# Fitting a nanobody to an FHA domain

A proline sits in one of this target's strands, flanked by leucine and valine, its ring offering a small nonpolar surface for a binder to lean on. The target is an FHA domain-containing protein from Leucobacter, and the binder is a nanobody.

Target sequence: MVVPRRGTWGLELPDGEVLELLGDDVVLGRKPEPQEGATTLQIVDPTRTMSKTHARLRRRGEDWTIEDLRSTNGVALVDEGGETIPLEAGREYEAVEQLIIGTLPVRLRRIS

Starting nanobody: EVQLVESGGGLVQAGGSLRLSCVASGITVSKTVLAWYRQPPGNERDWVATIYRENTFYADSVKGRFTVSRDNAKNTLYLQMNSLEPEDTATYYCWDMFREIWGQGTLVTVSS

All structures and binding outcomes here are computed, not measured. Numbering runs sequentially along each chain, with no antibody scheme. Mutations are always in the binder, and each variant is compared with the parent, the best design so far.

That proline is the target's P105, and the binder's V33 and Y52 start out against it. The binder's CDR2 also reaches the target loops carrying P14 and P46, while CDR3 meets strands bearing the target's E12, Q98 and R107.

## 1. Position 31

The first mutation is K to H at position 31, a CDR1 lysine resting on the target's G82. It is predicted to reduce affinity. No reliable bound arrangement emerges. Histidine is shorter and mostly uncharged, so it may suit the target's nearby acidic residues less well.

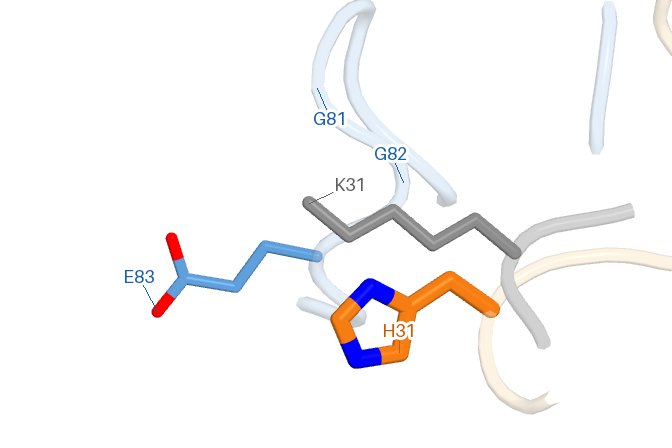
K to H at position 31 beside target G81, G82 and E83, with the old side chain gray, the new one orange and target residues blue. Throughout, dashed lines are the polar contacts of just the one model drawn; the description keeps to bonds found in a majority of the models.

## 2. Positions 57 and 100

This variant combines F to V at position 57 with E to R at position 100. The binder's F57 lies against the target's P46, T47 and L104, while its E100 forms salt bridges with the target's R107 and R109.

The variant is predicted to engage the target less tightly than the parent, and its placement is uncertain. Losing a ring or facing arginines with another positive charge could each be responsible.

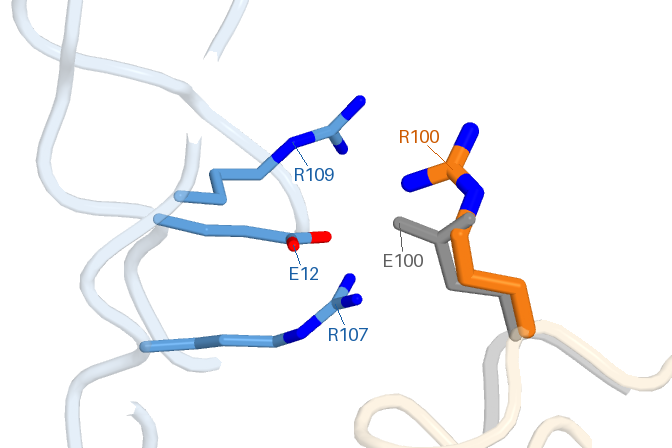
E to R at position 100, overlaid on the parent's pose, with target E12, R107 and R109.

## 3. Positions 57 and 98

Here F to L at position 57 accompanies F to E at position 98, where the CDR3 phenylalanine touches the target's Q98. Once both are introduced, the nanobody becomes a weaker predicted binder, with no dependable pose. Two aromatic rings go at once, so the loss cannot be assigned to either.

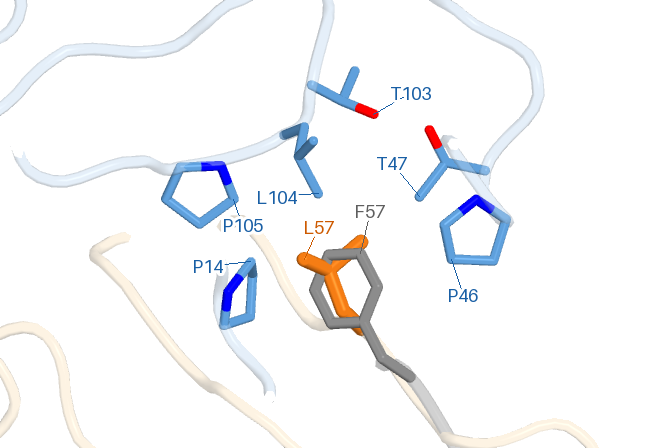
F to L at position 57, with target P14, P46, T47, L104 and P105.

## 4. Position 100

E to D at position 100 shortens an acid that pairs with the target's R107 and R109 but also lies near the target's negatively charged E12. For predicted binding, this makes the variant superior, and it becomes the parent.

The binder's D100 keeps the R107 salt bridge and gives up the one to R109, but no longer crowds E12. Its framework W47 also gains a hydrogen bond to the target's P14 backbone. Relief of charge repulsion is a plausible explanation.

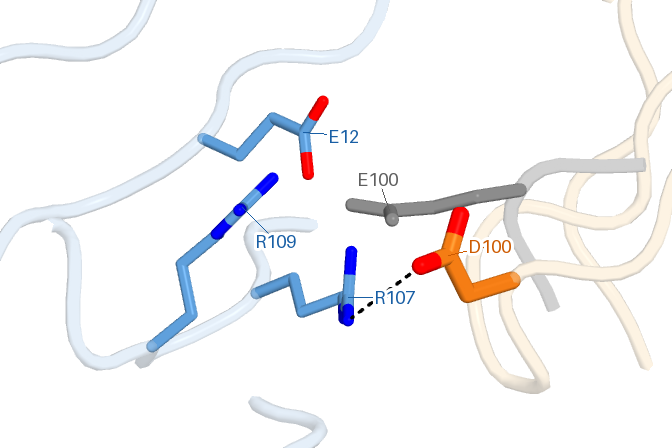
E to D at position 100, with target E12, R107 and R109.

## 5. Position 98

Next is F to Y at position 98. In the current parent, this ring contacts the target's V78, Q98 and P105, and the residue's backbone hydrogen-bonds to Q98. The prediction is a large drop in affinity, without a trustworthy pose. Tyrosine adds only a hydroxyl, which suggests that the site has no room or no partner for a polar group at the ring's tip.

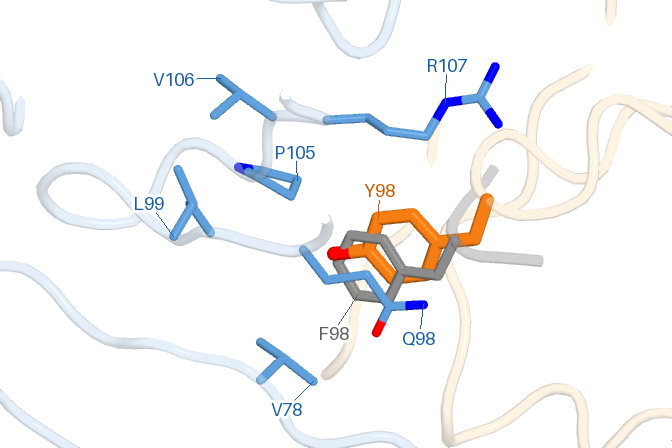
F to Y at position 98, with target V78, Q98, P105 and V106.

## 6. Position 95

W to E at position 95 replaces a CDR3 tryptophan that leans on the target's E12. The resulting binder is expected to hold the target far less tightly, and it settles into no clear position. An acid beside E12 probably brings repulsion, on top of the lost ring.

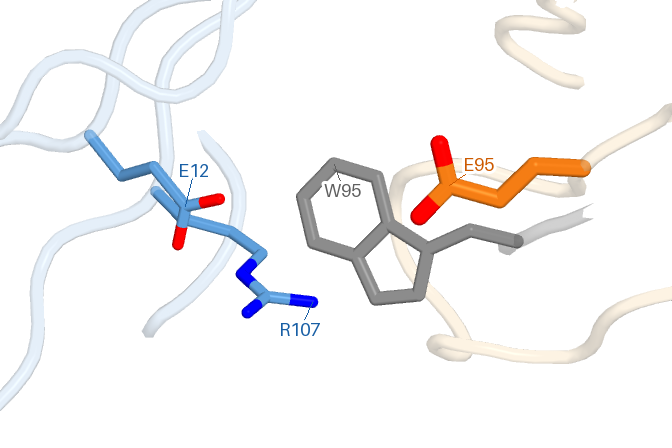
W to E at position 95, with target E12 and R107.

## 7. Position 55

N to D at position 55 puts a charge on a CDR2 residue that touches the target's T47. With it, modelled binding weakens.

The aspartate only grazes the target's T47 and T103. The binder's F57 also loses the target's L104, and its M97 loses E12. Trading an amide that can donate hydrogen bonds for a carboxylate may unsettle the fit beyond this position.

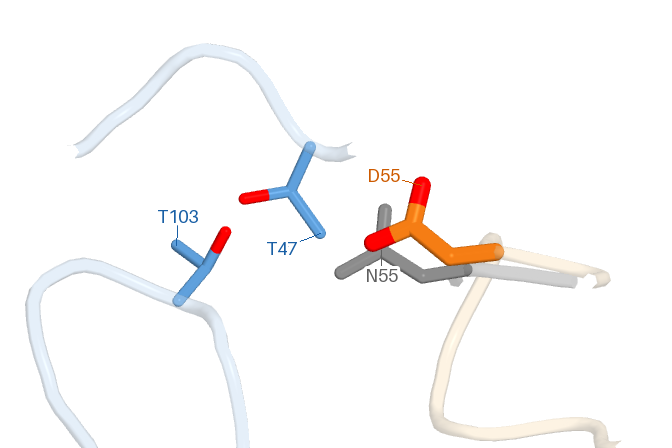
N to D at position 55, with target T47 and T103.

## 8. Position 31

K to V at position 31 removes a lysine that, in this parent, forms a salt bridge with the target's E83. The variant ranks below the parent in predicted binding. Valine makes no lasting contact with the target. Like histidine, it presumably lacks the reach and charge that this acidic loop region rewards.

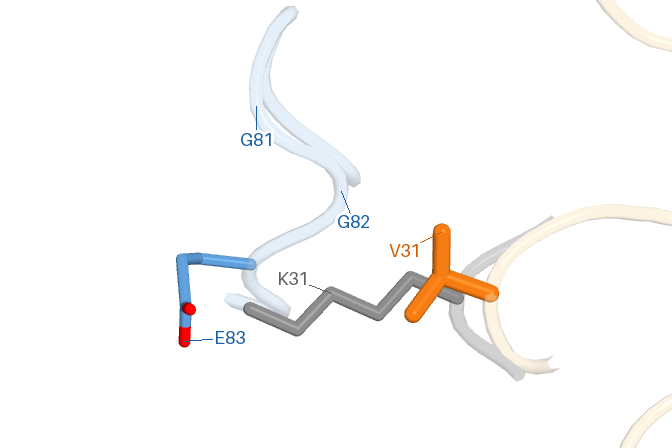
K to V at position 31, with target G81, G82 and E83.

## 9. Position 98

F to V at position 98 puts a small, branched side chain where the ring meets the target's V78, Q98 and P105. The computed effect is a steep loss of affinity, and the complex is poorly defined. Valine is nonpolar, but probably too short to span these residues.

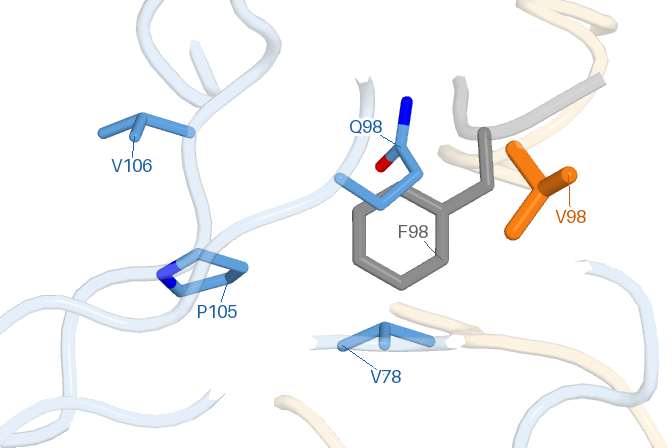
F to V at position 98, with target V78, Q98, P105 and V106.

## 10. Position 98

F to W at position 98 offers the same target patch, V78, Q98 and P105, a double ring. This binder is predicted to engage far more tightly and becomes the parent.

Tryptophan keeps that packing, extends it to the target's I100 and R107, and hydrogen-bonds to the backbone of the target's V106. The binder's M97 gains the target's P105 while leaving E12 and R107, and its D100 stops packing against R107. The indole likely succeeds by covering more surface and by placing its polar NH where, unlike tyrosine's hydroxyl, it can find a partner.

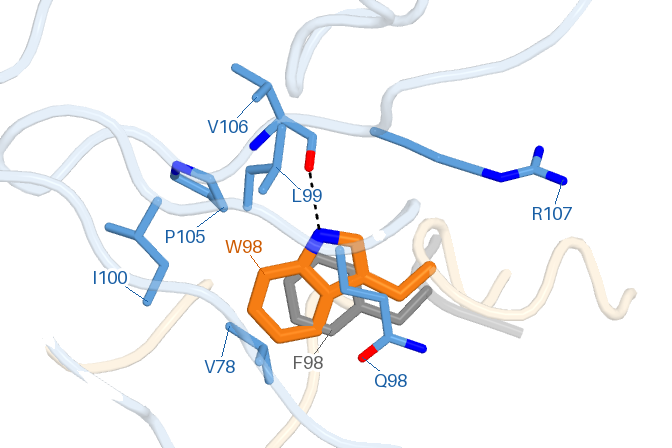
F to W at position 98, with target V78, Q98, I100, P105, V106 and R107.

## 11. Positions 50 and 52

T to I at position 50 comes with Y to S at position 52. The binder's T50 touches the target's P14 and hydrogen-bonds to its backbone, while its Y52 covers the target's I100 and P105.

Together they yield a much weaker predicted binder with no credible pose. Isoleucine lacks the hydroxyl and serine lacks the ring, and either loss could matter.

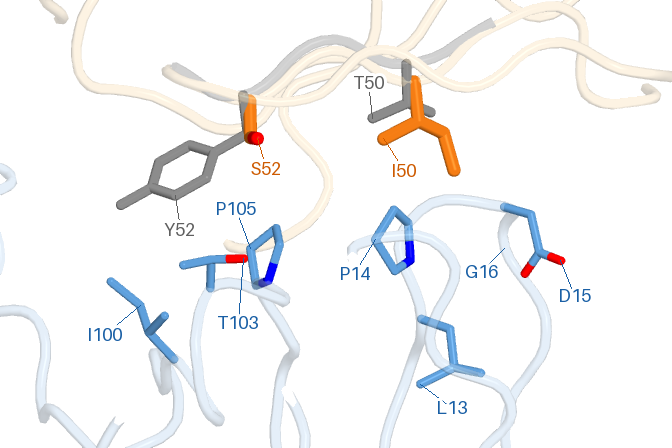
T to I at position 50 and Y to S at position 52, overlaid on the parent's pose, with target P14, I100 and P105.

## 12. Position 57

F to Y at position 57 alters a ring now nestled among the target's P14, P46, T47 and L104. In predicted binding, the variant is inferior to the parent.

Tyrosine keeps the prolines and T47 but loses L104, although the binder's D100 regains its packing on the target's R107. The hydroxyl may hold the ring away from the nonpolar leucine.

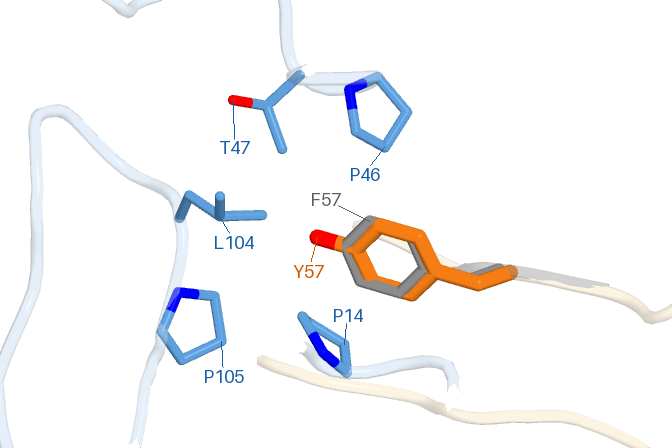
F to Y at position 57, with target P14, P46, T47, L104 and P105.

## 13. Positions 57 and 95

This variant pairs F to W at position 57, against the target's P14, P46, T47 and L104, with W to H at position 95, against the target's E12. The pair is predicted to enhance affinity, and both mutations carry forward.

The binder's W57 retains the old contacts and adds the target's P105. Its H95 merely brushes the target's E12, which its M97 touches again. Broader proline coverage is an attractive explanation, but neither mutation is tried alone on this parent, so the credit stays shared.

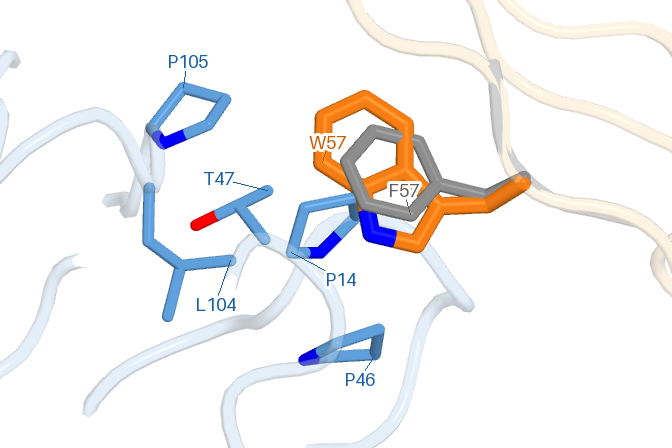
F to W at position 57, with target P14, P46, T47, L104 and P105.

## 14. Positions 31 and 100

K to H at position 31 is combined with D to Q at position 100. The lysine rests on the target's G82 and pairs with E83, while the aspartate now scarcely reaches the target's R107. The variant is modelled as binding far less tightly.

The binder's Q100 does contact R107, but its H31 only skims the target's G81 and G82, and the pose shifts. Binder N55, W57 and W98 lose target T47, L104 and I100, respectively. The missing lysine salt bridge may contribute, though the glutamine's share is unknown.

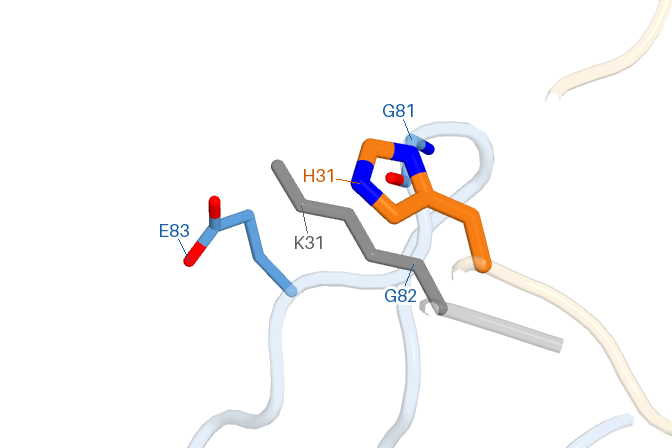
K to H at position 31, with target G81, G82 and E83.

## 15. Position 99

R to F at position 99 replaces a CDR3 arginine that hydrogen-bonds to the backbone of the target's E80. Predicted binding is neither appreciably tighter nor weaker, so the parent stays.

Phenylalanine settles against the target's Q98, and the binder's W98 gains a backbone hydrogen bond to that residue. The new interactions seem to offset the lost one.

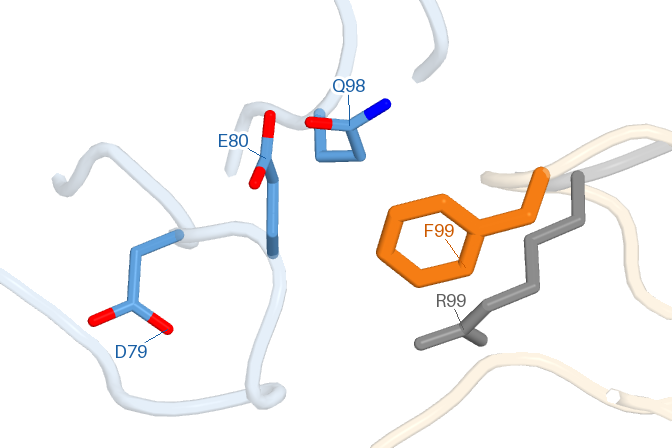
R to F at position 99, with target D79, E80 and Q98.

## 16. Positions 98 and 99

W to M at position 98 joins R to T at position 99. The tryptophan spans the target's V78, Q98, I100, P105 and R107 and bonds to the V106 backbone, while the arginine reaches the target's E80 backbone.

The variant falls far below the parent in expected binding, and its pose is unresolved. Since position 99 tolerates phenylalanine, the missing indole is the likelier cause, though threonine is not tested separately.

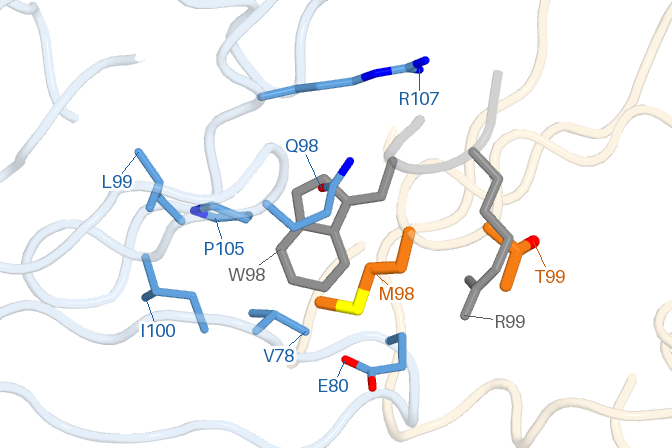
W to M at position 98 and R to T at position 99, with target V78, E80, Q98, I100, P105 and R107.

## 17. Position 57

W to V at position 57 shrinks the side chain covering the target's P14, P46, T47, L104 and P105. The mutation sharply reduces predicted affinity.

Valine reaches only P46, and the binder's N55 loses the target's T47 too. This single change supports the idea that position 57 needs a broad ring to bridge the patch.

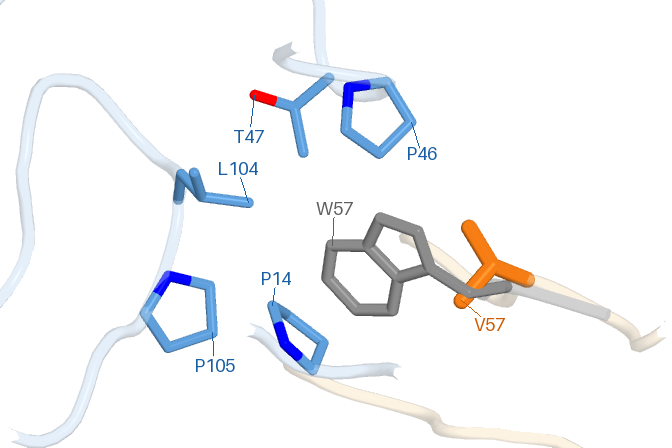
W to V at position 57, with target P14, P46, T47, L104 and P105.

## 18. Positions 97 and 98

M to V at position 97 accompanies W to G at position 98. The methionine touches the target's E12, P105 and V106, and the tryptophan spreads across the target's V78, Q98, I100, P105 and R107.

This binder is predicted to engage far less tightly, with no convincing placement. Glycine removes the indole entirely and may loosen the loop, which obscures any effect of the valine.

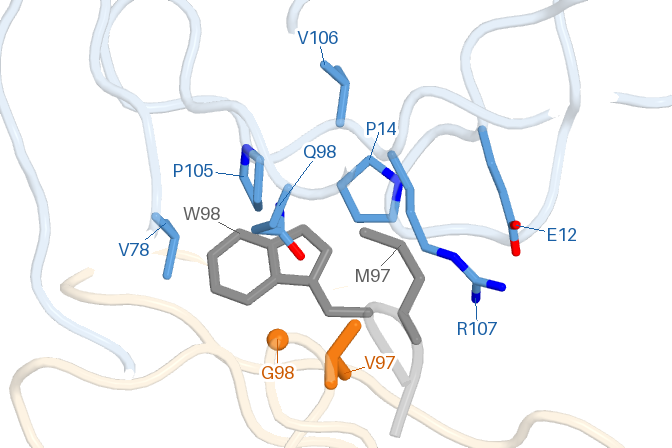
M to V at position 97 and W to G at position 98, with target E12, V78, Q98, P105, V106 and R107.

## What this target wants

The best design is variant 13, with a confidently modelled interface and much stronger predicted binding than the start. It carries F to W at position 57, W to H at position 95, F to W at position 98 and E to D at position 100.

Final nanobody: EVQLVESGGGLVQAGGSLRLSCVASGITVSKTVLAWYRQPPGNERDWVATIYRENTWYADSVKGRFTVSRDNAKNTLYLQMNSLEPEDTATYYCHDMWRDIWGQGTLVTVSS

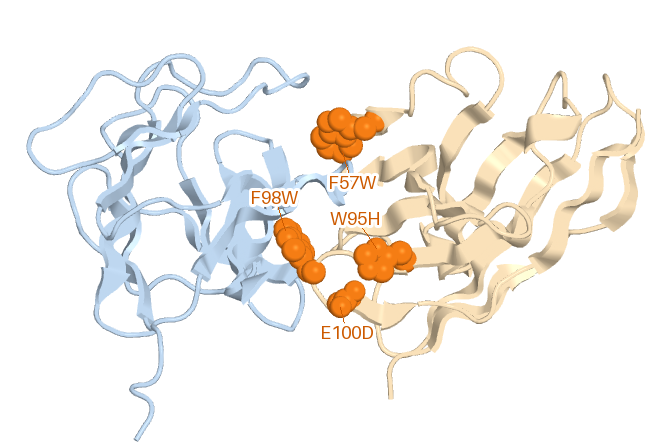
The whole final complex, with the target pale blue, the binder pale orange and side chains that differ from the start as orange spheres.

The predictions favor broad aromatic coverage around the target's P105, which the binder's V33, Y52, W57, M97 and W98 all touch. The clearest preference is for tryptophan at binder position 98, combining packing with a hydrogen bond to the target's backbone. The best design also uses tryptophan at position 57, bridging the target's prolines and L104. Tyrosine and valine fare poorly at both positions.

Around that core, the predictions favor lysine at binder position 31 for the target's E83, and aspartate over glutamate at position 100. Acids are best avoided at binder position 55 and at position 95, beside the target's E12. The binder's T50 and Y52 are worth keeping, although they are only tested together, while position 99 accepts arginine or phenylalanine about equally.